Biochemist: The starting design is an antibody Fv: VH: QVQLQESGPGLVKPSETLSLTCTVSGYSSSSAYAYNWIRQPFGKGLEWMGYIASSGRKSFNPSLKNRVTISRDTSKNQFSLKLSSVTAADTAVYYCARFESPDRNYYWGQGTTVTVSS VL: DIQMTQSPSSLSASVGDRVTITCRASQDISNRLNWYQQKPGKAPKLLIYYASNLQSGVPSRFSGSGSGTDYTFTISSLQPEDIATYFCQQTKSDSDTFGGGTKLEIK
Its target is a DUF4926 domain-containing protein from a Marinimicrobia bacterium: MAKKTYISMNNVPIGTKMIIKETGKEVELIEIQNYPTSFIVKFDDGTQDSFLTHQVEILNWPDVSQ

Computed backbone of the complex, before any changes:
Amino acid sequence: MAKKTYISMNNVPIGTKMIIKETGKEVELIEIQNYPTSFIVKFDDGTQDSFLTHQVEILNWPDVSQ
Amino acid sequence: QVQLQESGPGLVKPSETLSLTCTVSGYSSSSAYAYNWIRQPFGKGLEWMGYIASSGRKSFNPSLKNRVTISRDTSKNQFSLKLSSVTAADTAVYYCARFESPDRNYYWGQGTTVTVSS
Amino acid sequence: DIQMTQSPSSLSASVGDRVTITCRASQDISNRLNWYQQKPGKAPKLLIYYASNLQSGVPSRFSGSGSGTDYTFTISSLQPEDIATYFCQQTKSDSDTFGGGTKLEIK
């Protein structure tokens, strides 16, 4: 049985750090939009952009056994 | 393996626009990547100028952002740099470079020297 | 904008010496740091990514360590072919910045 934790993309906490896959840059989640699920993020310089869930790697996934 | 080659005029007059092209060859299975322009004045450090990513997203060094344009031509496997209103301070070796995920590979071109002189 | 302060700016050492170069970031970069080697007339070559991971094909005498704002690059036993300028690069922010470089020479 896999030990991975699955969390709904709609439930990722605001403030969660993410890596933009295409650039390797770290950003912070500030809003979740739907249809399709997308993350509004803030870069270190304060600029914002939007990414689809497959375009990011989510850091510090909650670990829930089972 | 991906290879990058810069091309363009080696001499540009002050106040004109510097224009360079990077030609990408070879194979990579990565669908998440970014093409960067980086320059290095002789005897000095590296300065990142900007990128264009696989999604089309662009970002530019704030100190250059009013003068830099980066674009790509996917039909030719090329991306380009334009730097407007050049001065002698823009004399440097210009590199193109590709970042790609998930391996975090960085592939650099060989560089091309651009001299800004009358 | 994240400032990278690299030291020393130049270094002279003998073959076989242990060489240490440091980079300090103006804020936490969470190990998003690369180390490059650049030989005269050549493009930079990536040696270490994510602060401590050796790129494929890089000799084991090269290593990186550190966290937060303070990072160290080490050559455990200097070889003649290691003459180069070395740079760090932070890759955390959207705007990359590089350290000023360390020119390494053999005595």
């Amino acid at each position: 049985m896999a030990k991975k934790t699955y969390i709904s993309m709609n439930n990722v906490p605001i403030g969660t750090k993410m890596i933009i896959k295409e650039t390797g840059k770290e950003v912070e989640l500030i809003e979740i939009q739907n249809y399709p699920t997308s993350f509004i993020v803030k870069f270190d310089d304060g600029t914002q952009d939007s990414f689809l869930t497959h375009q990011v790697e989510i850091l510090n996934w909650p670990d829930v056994s089972q | 393996q991906v290879q990058l080659q810069e091309s363009g005029p080696g001499l540009v007059k002050p106040s004109e626009t510097l224009s360079l092209t990077c030609t990408v060859s070879g194979y990579s299975s990565s669908s998440a990547y970014a093409y960067n322009w980086i320059r290095q004045p002789f005897g000095k450090g590296l300065e990142w100028m900007g990128y264009i990513a696989s999604s089309g997203r662009k970002s530019f060094n704030p100190s250059l952002k009013n003068r830099v344009t980066i674009s790509r031509d996917t039909s030719k496997n090329q991306f380009s740099l334009k730097l407007s209103s050049v001065t002698a301070a823009d004399t440097a070796v210009y590199y193109c470079a590709r970042f790609e995920s998930p391996d975090r590979n960085y592939y650099w071109g060989q560089g091309t020297t651009v001299t800004v002189s009358s | 904008d994240i400032q990278m302060t690299q030291s020393p700016s130049s270094l002279s050492a003998s073959v076989g010496d242990r060489v240490t170069i440091t980079c300090r970031a103006s804020q936490d970069i969470s190990n998003r740091l690369n180390w490059y080697q650049q030989k005269p007339g050549k493009a930079p070559k990536l040696l270490i990514y994510y602060a401590s991971n050796l790129q494929s094909g890089v000799p084991s005498r090269f290593s990186g360590s550190g966290s937060g704002t303070d990072y160290t690059f080490t050559i455990s036993s200097l070889q003649p072919e290691d003459i180069a300028t070395y740079f760090c690069q932070q890759t955390k922010s959207d705007s990359d910045t590089f350290g000023g470089g360390t020119k390494l020479e053999i005595k």
How does the Fv sit?

Structural biologist: All structures and binding outcomes here are computed, not measured. H: and L: mark heavy and light chain residues, target residues have no prefix, and numbering is sequential along each chain.

The heavy chain surrounds the target loop from K21 to T23. H:A34, H:S54 and H:S55 hydrogen-bond to E22, H:F99 lies against the loop, and H:R57 reaches D49. The light chain holds K25 and E26 on the adjoining strand.

Biochemist: Take L:D96→F, where the aspartate forms a salt bridge with K25. Does that strengthen or weaken the complex?

Structural biologist: It is predicted to weaken it. The candidate has no reliable pose, but phenylalanine presumably deprives the lysine of a polar partner.

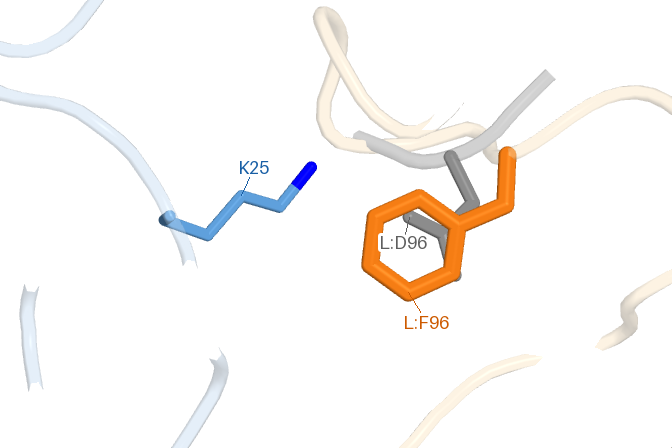
L:D96→F beside K25, with the old side chain gray, the new one orange and the target blue. Each close-up shows one of several predicted models, with close polar atoms joined by dashes; a bond that most other predictions lack is treated as absent in the text.

Biochemist: H:Y33 only grazes E22. Would H:Y33→R be an upgrade?

Structural biologist: No, a predicted downgrade. Arginine also grazes E22. H:A34 gains contact with T23, but H:A32 leaves K21 and E22, and H:S54 loses its hydrogen bond to E22. The tyrosine may help position its neighbours.

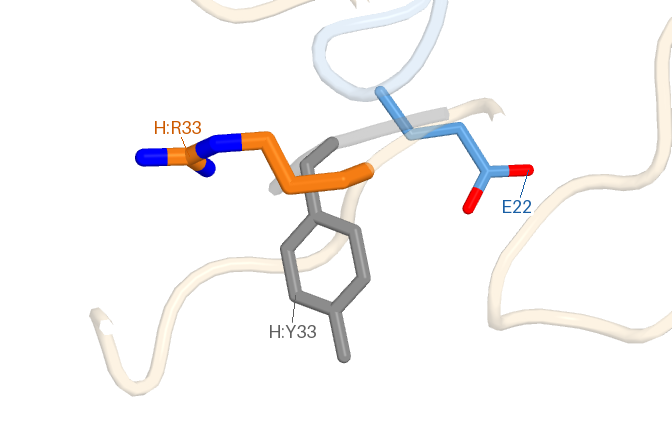
H:Y33→R beside target E22.

Biochemist: L:S95 has no lasting target contact. Is L:S95→P a weaker or stronger partner?

Structural biologist: Stronger, by prediction, so it becomes the working design. Proline also stays off the target, but L:D94 gains a salt bridge with K25 and H:R57 bonds to the S50 backbone. Both leave F43, and L:S93 loses its bond to K25. Proline probably stiffens CDR-L3 in a useful shape.

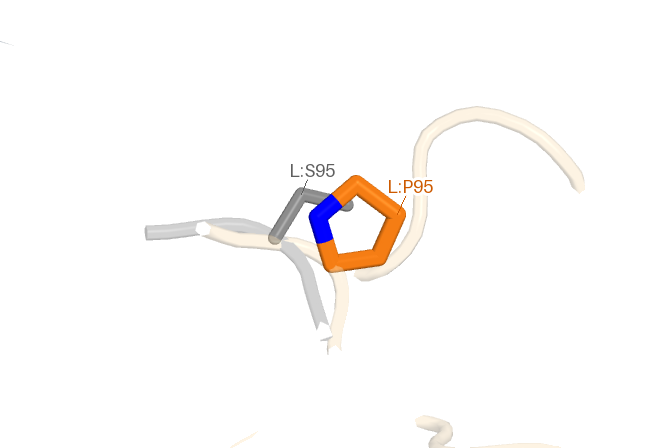
L:S95→P, with no target residue near enough to draw.

Biochemist: H:R57 now pairs with E22 and D49, bonds to the S50 backbone and rests on F51. Does H:R57→L sacrifice binding strength?

Structural biologist: Yes, predicted strength falls sharply. Leucine keeps only the F51 contact, suggesting that hydrophobic packing cannot replace a positive charge between two carboxylates.

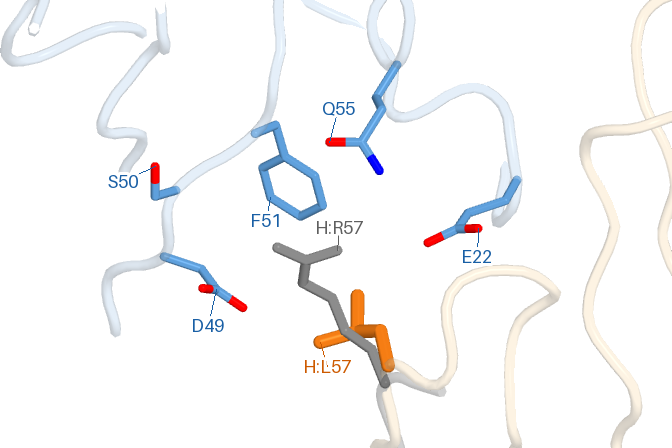
H:R57→L with target E22, D49, S50 and F51.

Biochemist: H:S55 hydrogen-bonds to E22 through backbone and side chain. What should H:S55→T do to engagement?

Structural biologist: No real change is predicted, so serine stays. Threonine keeps those bonds, plausibly because it retains a hydroxyl, and its extra packing against E22 brings no evident benefit.

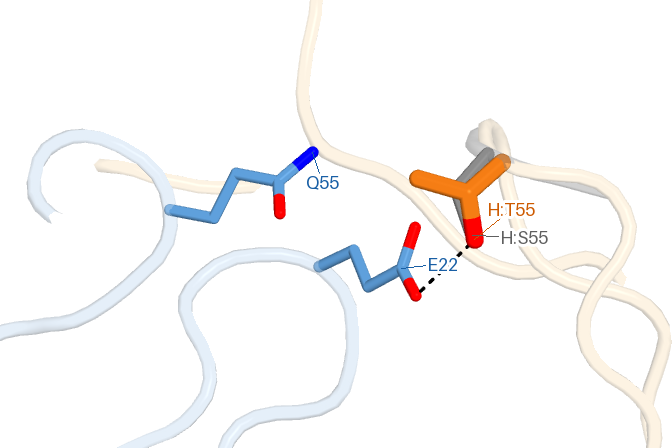
H:S55→T with target E22 and Q55.

Biochemist: At that same E22-bonding serine, is H:S55→D predicted to be the better binder?

Structural biologist: No, predicted worse. Aspartate keeps the backbone bond, touches E22 and bonds to Q55. However, it replaces the hydroxyl with a negative charge beside E22, which probably repels it.

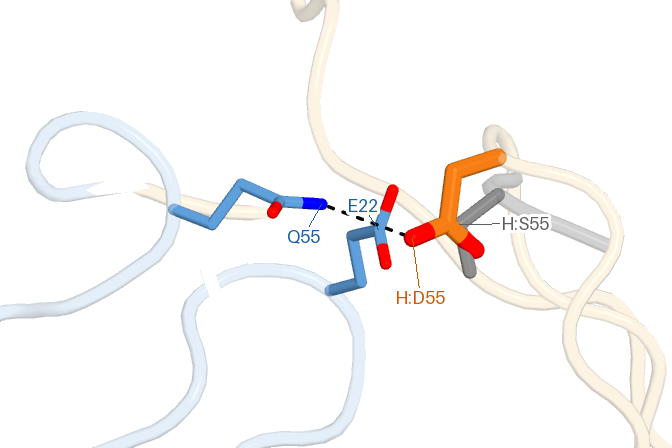
H:S55→D with target E22 and Q55.

Biochemist: H:S101 touches K21 and bonds to its backbone. Does H:S101→Y strengthen or weaken the complex?

Structural biologist: It strengthens the modelled complex and joins the working design. Tyrosine gives up the backbone bond but still lies against K21 and now hydrogen-bonds to E57. Its length likely lets it serve both residues.

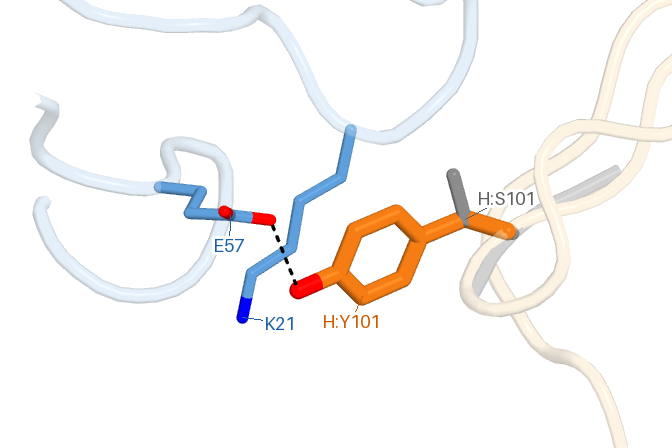
H:S101→Y with target K21 and E57.

Biochemist: Suppose someone swaps in H:A34→K + H:S54→R + H:F99→T + L:T91→E. The first two positions bond to E22, H:F99 covers E22 through G24, and the L:T91 backbone bonds to K25. Is that an upgrade?

Structural biologist: No, a large predicted downgrade. H:K34 contacts T23 but brings positive charge near K25, H:R54 merely brushes E22, and H:T99 has no stable contact. L:E91 keeps its backbone bond. Elsewhere, L:R32 gains a bond to G24 and H:R57 loses its bond to S50. A looser hold on E22 is a likely cause, though no single edit can be blamed.

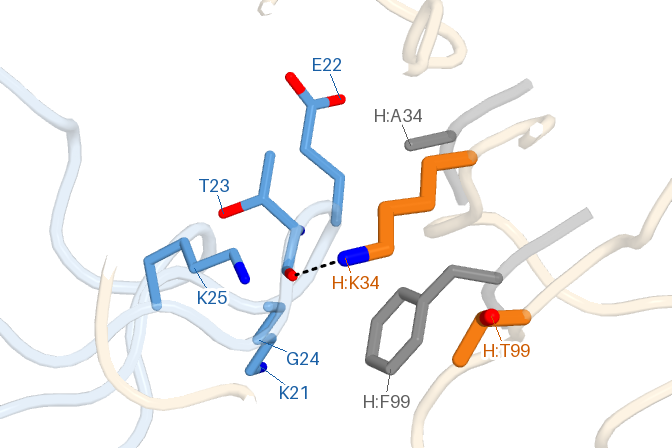
H:A34→K + H:F99→T with target K21 through K25.

Biochemist: Consider H:A32→I + H:Y33→P + H:Y101→I + L:P95→T. H:A32 sits against K21 and E22, H:Y33 skims E22, H:Y101 holds K21 and E57, and L:P95 has no steady partner. Is this candidate weaker or stronger?

Structural biologist: Much weaker, the prediction says. It settles into no dependable placement, so contacts cannot explain the loss or apportion it among the edits.

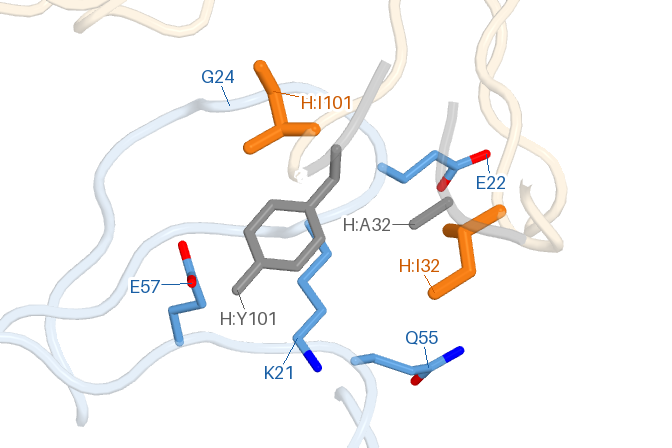
H:Y101→I + H:A32→I with target K21, E22 and E57.

Biochemist: Now H:F99→N + L:R32→M + L:S93→L + L:D94→E. H:F99 covers E22 through G24, L:R32 now leans on I19, L:S93 bonds to D44, and L:D94 pairs with K25. Is strength sacrificed?

Structural biologist: Yes, predicted strength drops. H:N99 hardly reaches E22 and T23. The light chain replacements still touch their partners, but without the D44 hydrogen bond or K25 salt bridge. L:K92 switches its salt bridge from D44 to E26, H:Y101 loses its E57 bond, and H:S54 loses its backbone bond to E22. These losses may add up, but their shares are unknown.

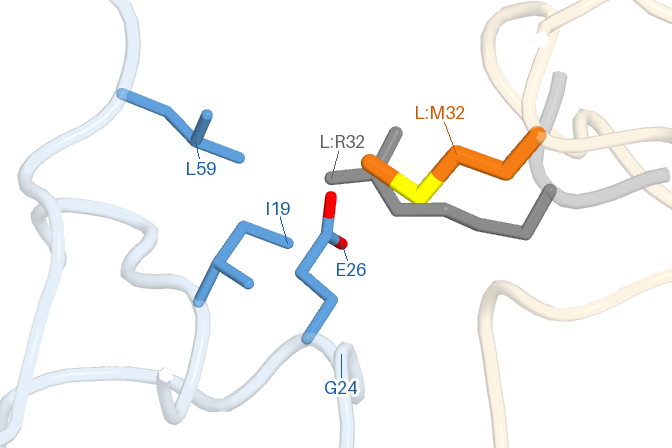
L:R32→M with target I19, G24, E26 and L59.

Biochemist: L:D96 still forms its salt bridge with K25. What do you expect from L:D96→Y?

Structural biologist: Predicted engagement is about the same, so aspartate stays. Tyrosine lies against K25 and hydrogen-bonds to it, while L:R32 leaves I19. The hydroxyl may supply what phenylalanine lacks, although those two edits sit in different working designs.

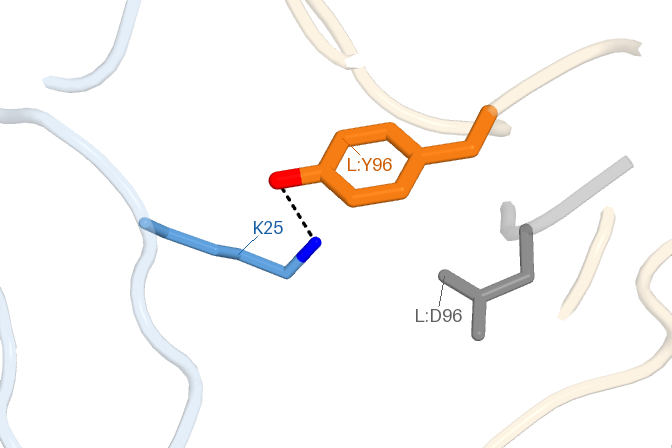
L:D96→Y beside target K25.

Biochemist: Back at H:Y33, with its faint E22 contact, is H:Y33→V predicted to bind better?

Structural biologist: No, predicted worse. Valine's contact is equally faint, and H:S54 loses its backbone bond to E22. Again, the ring seems to support the surrounding loops.

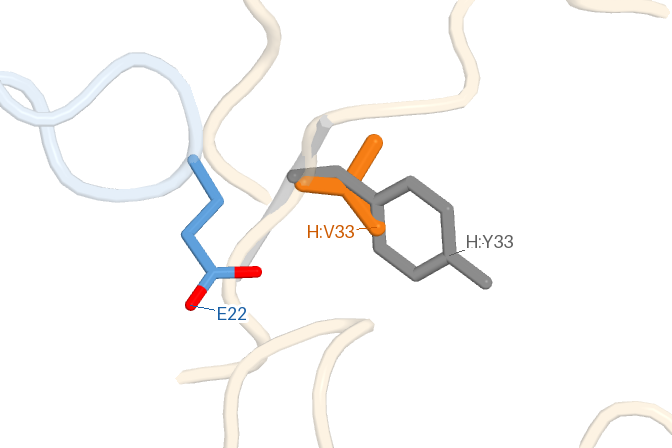
H:Y33→V beside target E22.

Biochemist: H:A34 bonds to E22, backbone to backbone. Does H:A34→H strengthen or weaken the complex?

Structural biologist: It weakens it in the prediction. Histidine keeps that bond, adds another to the E22 backbone and touches T23, so the contacts do not explain the result. Perhaps bulk is awkward here.

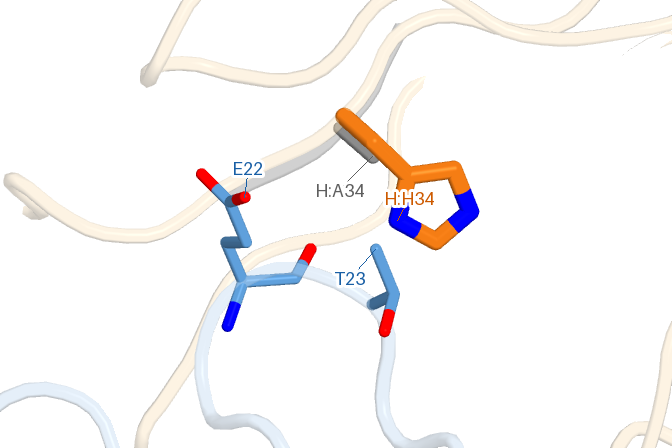
H:A34→H with target E22 and T23.

Biochemist: Would H:Y33→P alone, replacing the tyrosine that skims E22, be an upgrade?

Structural biologist: No, a large computed downgrade. Proline still skims E22 and L:R32 gains contact with E26, but H:A32 leaves K21. Besides removing the aromatic ring, proline may distort the backbone next to H:A34.

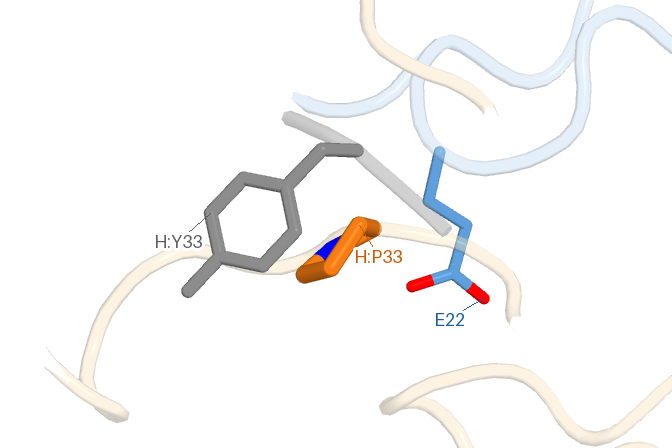
H:Y33→P beside target E22.

Biochemist: Take H:Y51→N + H:P102→E + L:R32→L + L:Y50→R. H:Y51 rests on T23 and L:R32 on I19, while the other two lack steady contacts. Is this a weaker or stronger partner?

Structural biologist: Stronger, as modelled, and all four edits enter the working design. L:R50 forms a salt bridge with E57, L:L32 keeps the I19 contact, H:N51 only brushes T23, and H:E102 stays clear. H:Y101 gains packing against E57 and L:K92 pairs with E26, while H:S54 loses its backbone bond to E22. The new charge pairs plausibly help, but no edit is isolated.

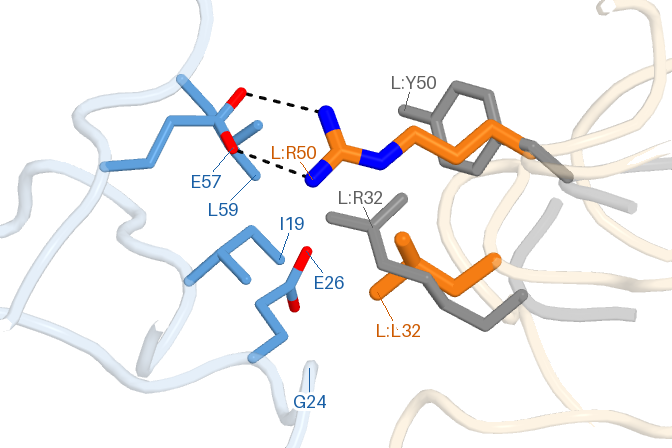
L:R32→L + L:Y50→R with target I19, E26 and E57.

Biochemist: L:K92 lies against E26, bonds to it backbone to backbone, and pairs with E26 and D44. Does L:K92→G sacrifice strength?

Structural biologist: No, predicted strength is preserved, though lysine stays in the working design. Glycine keeps only the backbone bond, and H:A34 gains contact with T23. The backbone may matter more here than the salt bridges.

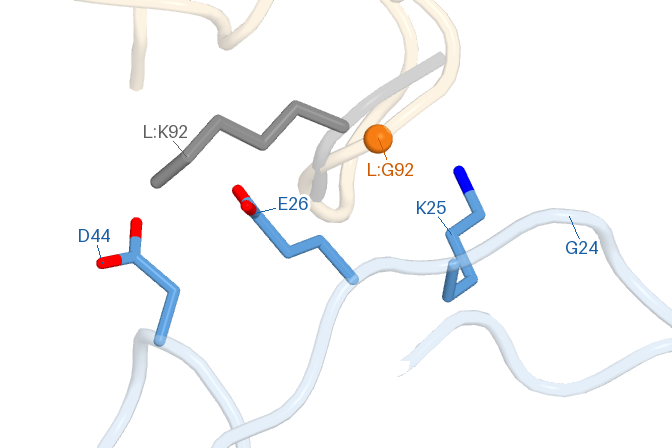
L:K92→G with target G24, K25, E26 and D44.

Biochemist: Which design comes out best overall?

Structural biologist: The one carrying H:Y51→N + H:S101→Y + H:P102→E + L:R32→L + L:Y50→R + L:S95→P. It has a confidently modelled interface and is predicted to bind far better than the start: VH: QVQLQESGPGLVKPSETLSLTCTVSGYSSSSAYAYNWIRQPFGKGLEWMGNIASSGRKSFNPSLKNRVTISRDTSKNQFSLKLSSVTAADTAVYYCARFEYEDRNYYWGQGTTVTVSS VL: DIQMTQSPSSLSASVGDRVTITCRASQDISNLLNWYQQKPGKAPKLLIYRASNLQSGVPSRFSGSGSGTDYTFTISSLQPEDIATYFCQQTKSDPDTFGGGTKLEIK

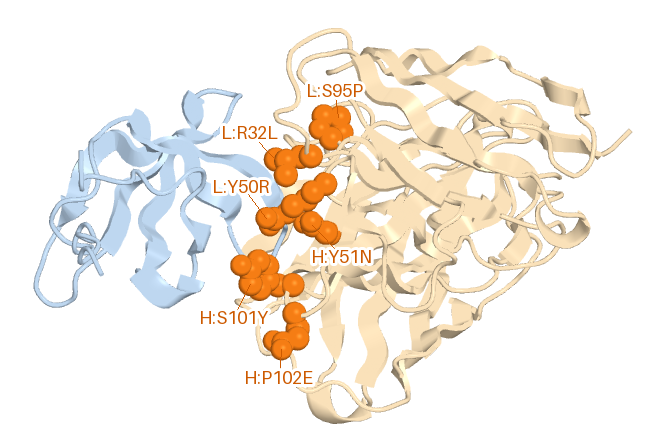
The whole final complex, with the target pale blue, the binder pale orange and changed side chains as orange spheres.

Biochemist: What does this target want from a binder?

Structural biologist: The predictions favor surrounding E22 with hydrogen-bond donors: the backbone of a small H:A34, hydroxyls at H:S54 and H:S55, and especially the positive H:R57, which also reaches D49. They favor tyrosine at H:33 and proline at L:95, probably for loop shape, and tyrosine at H:101 to span K21 and E57. K25 suits acidic or hydrogen-bonding partners, with aspartate at L:94 and aspartate or tyrosine at L:96. Aromatic H:F99, hydrophobic L:L32 and positive L:R50 look useful, though only from combined edits, while the L:K92 side chain appears dispensable.

The predictions argue against a negative charge at H:55, leucine at H:57, phenylalanine at L:96, bulk at H:34, and replacing H:Y33, above all with proline.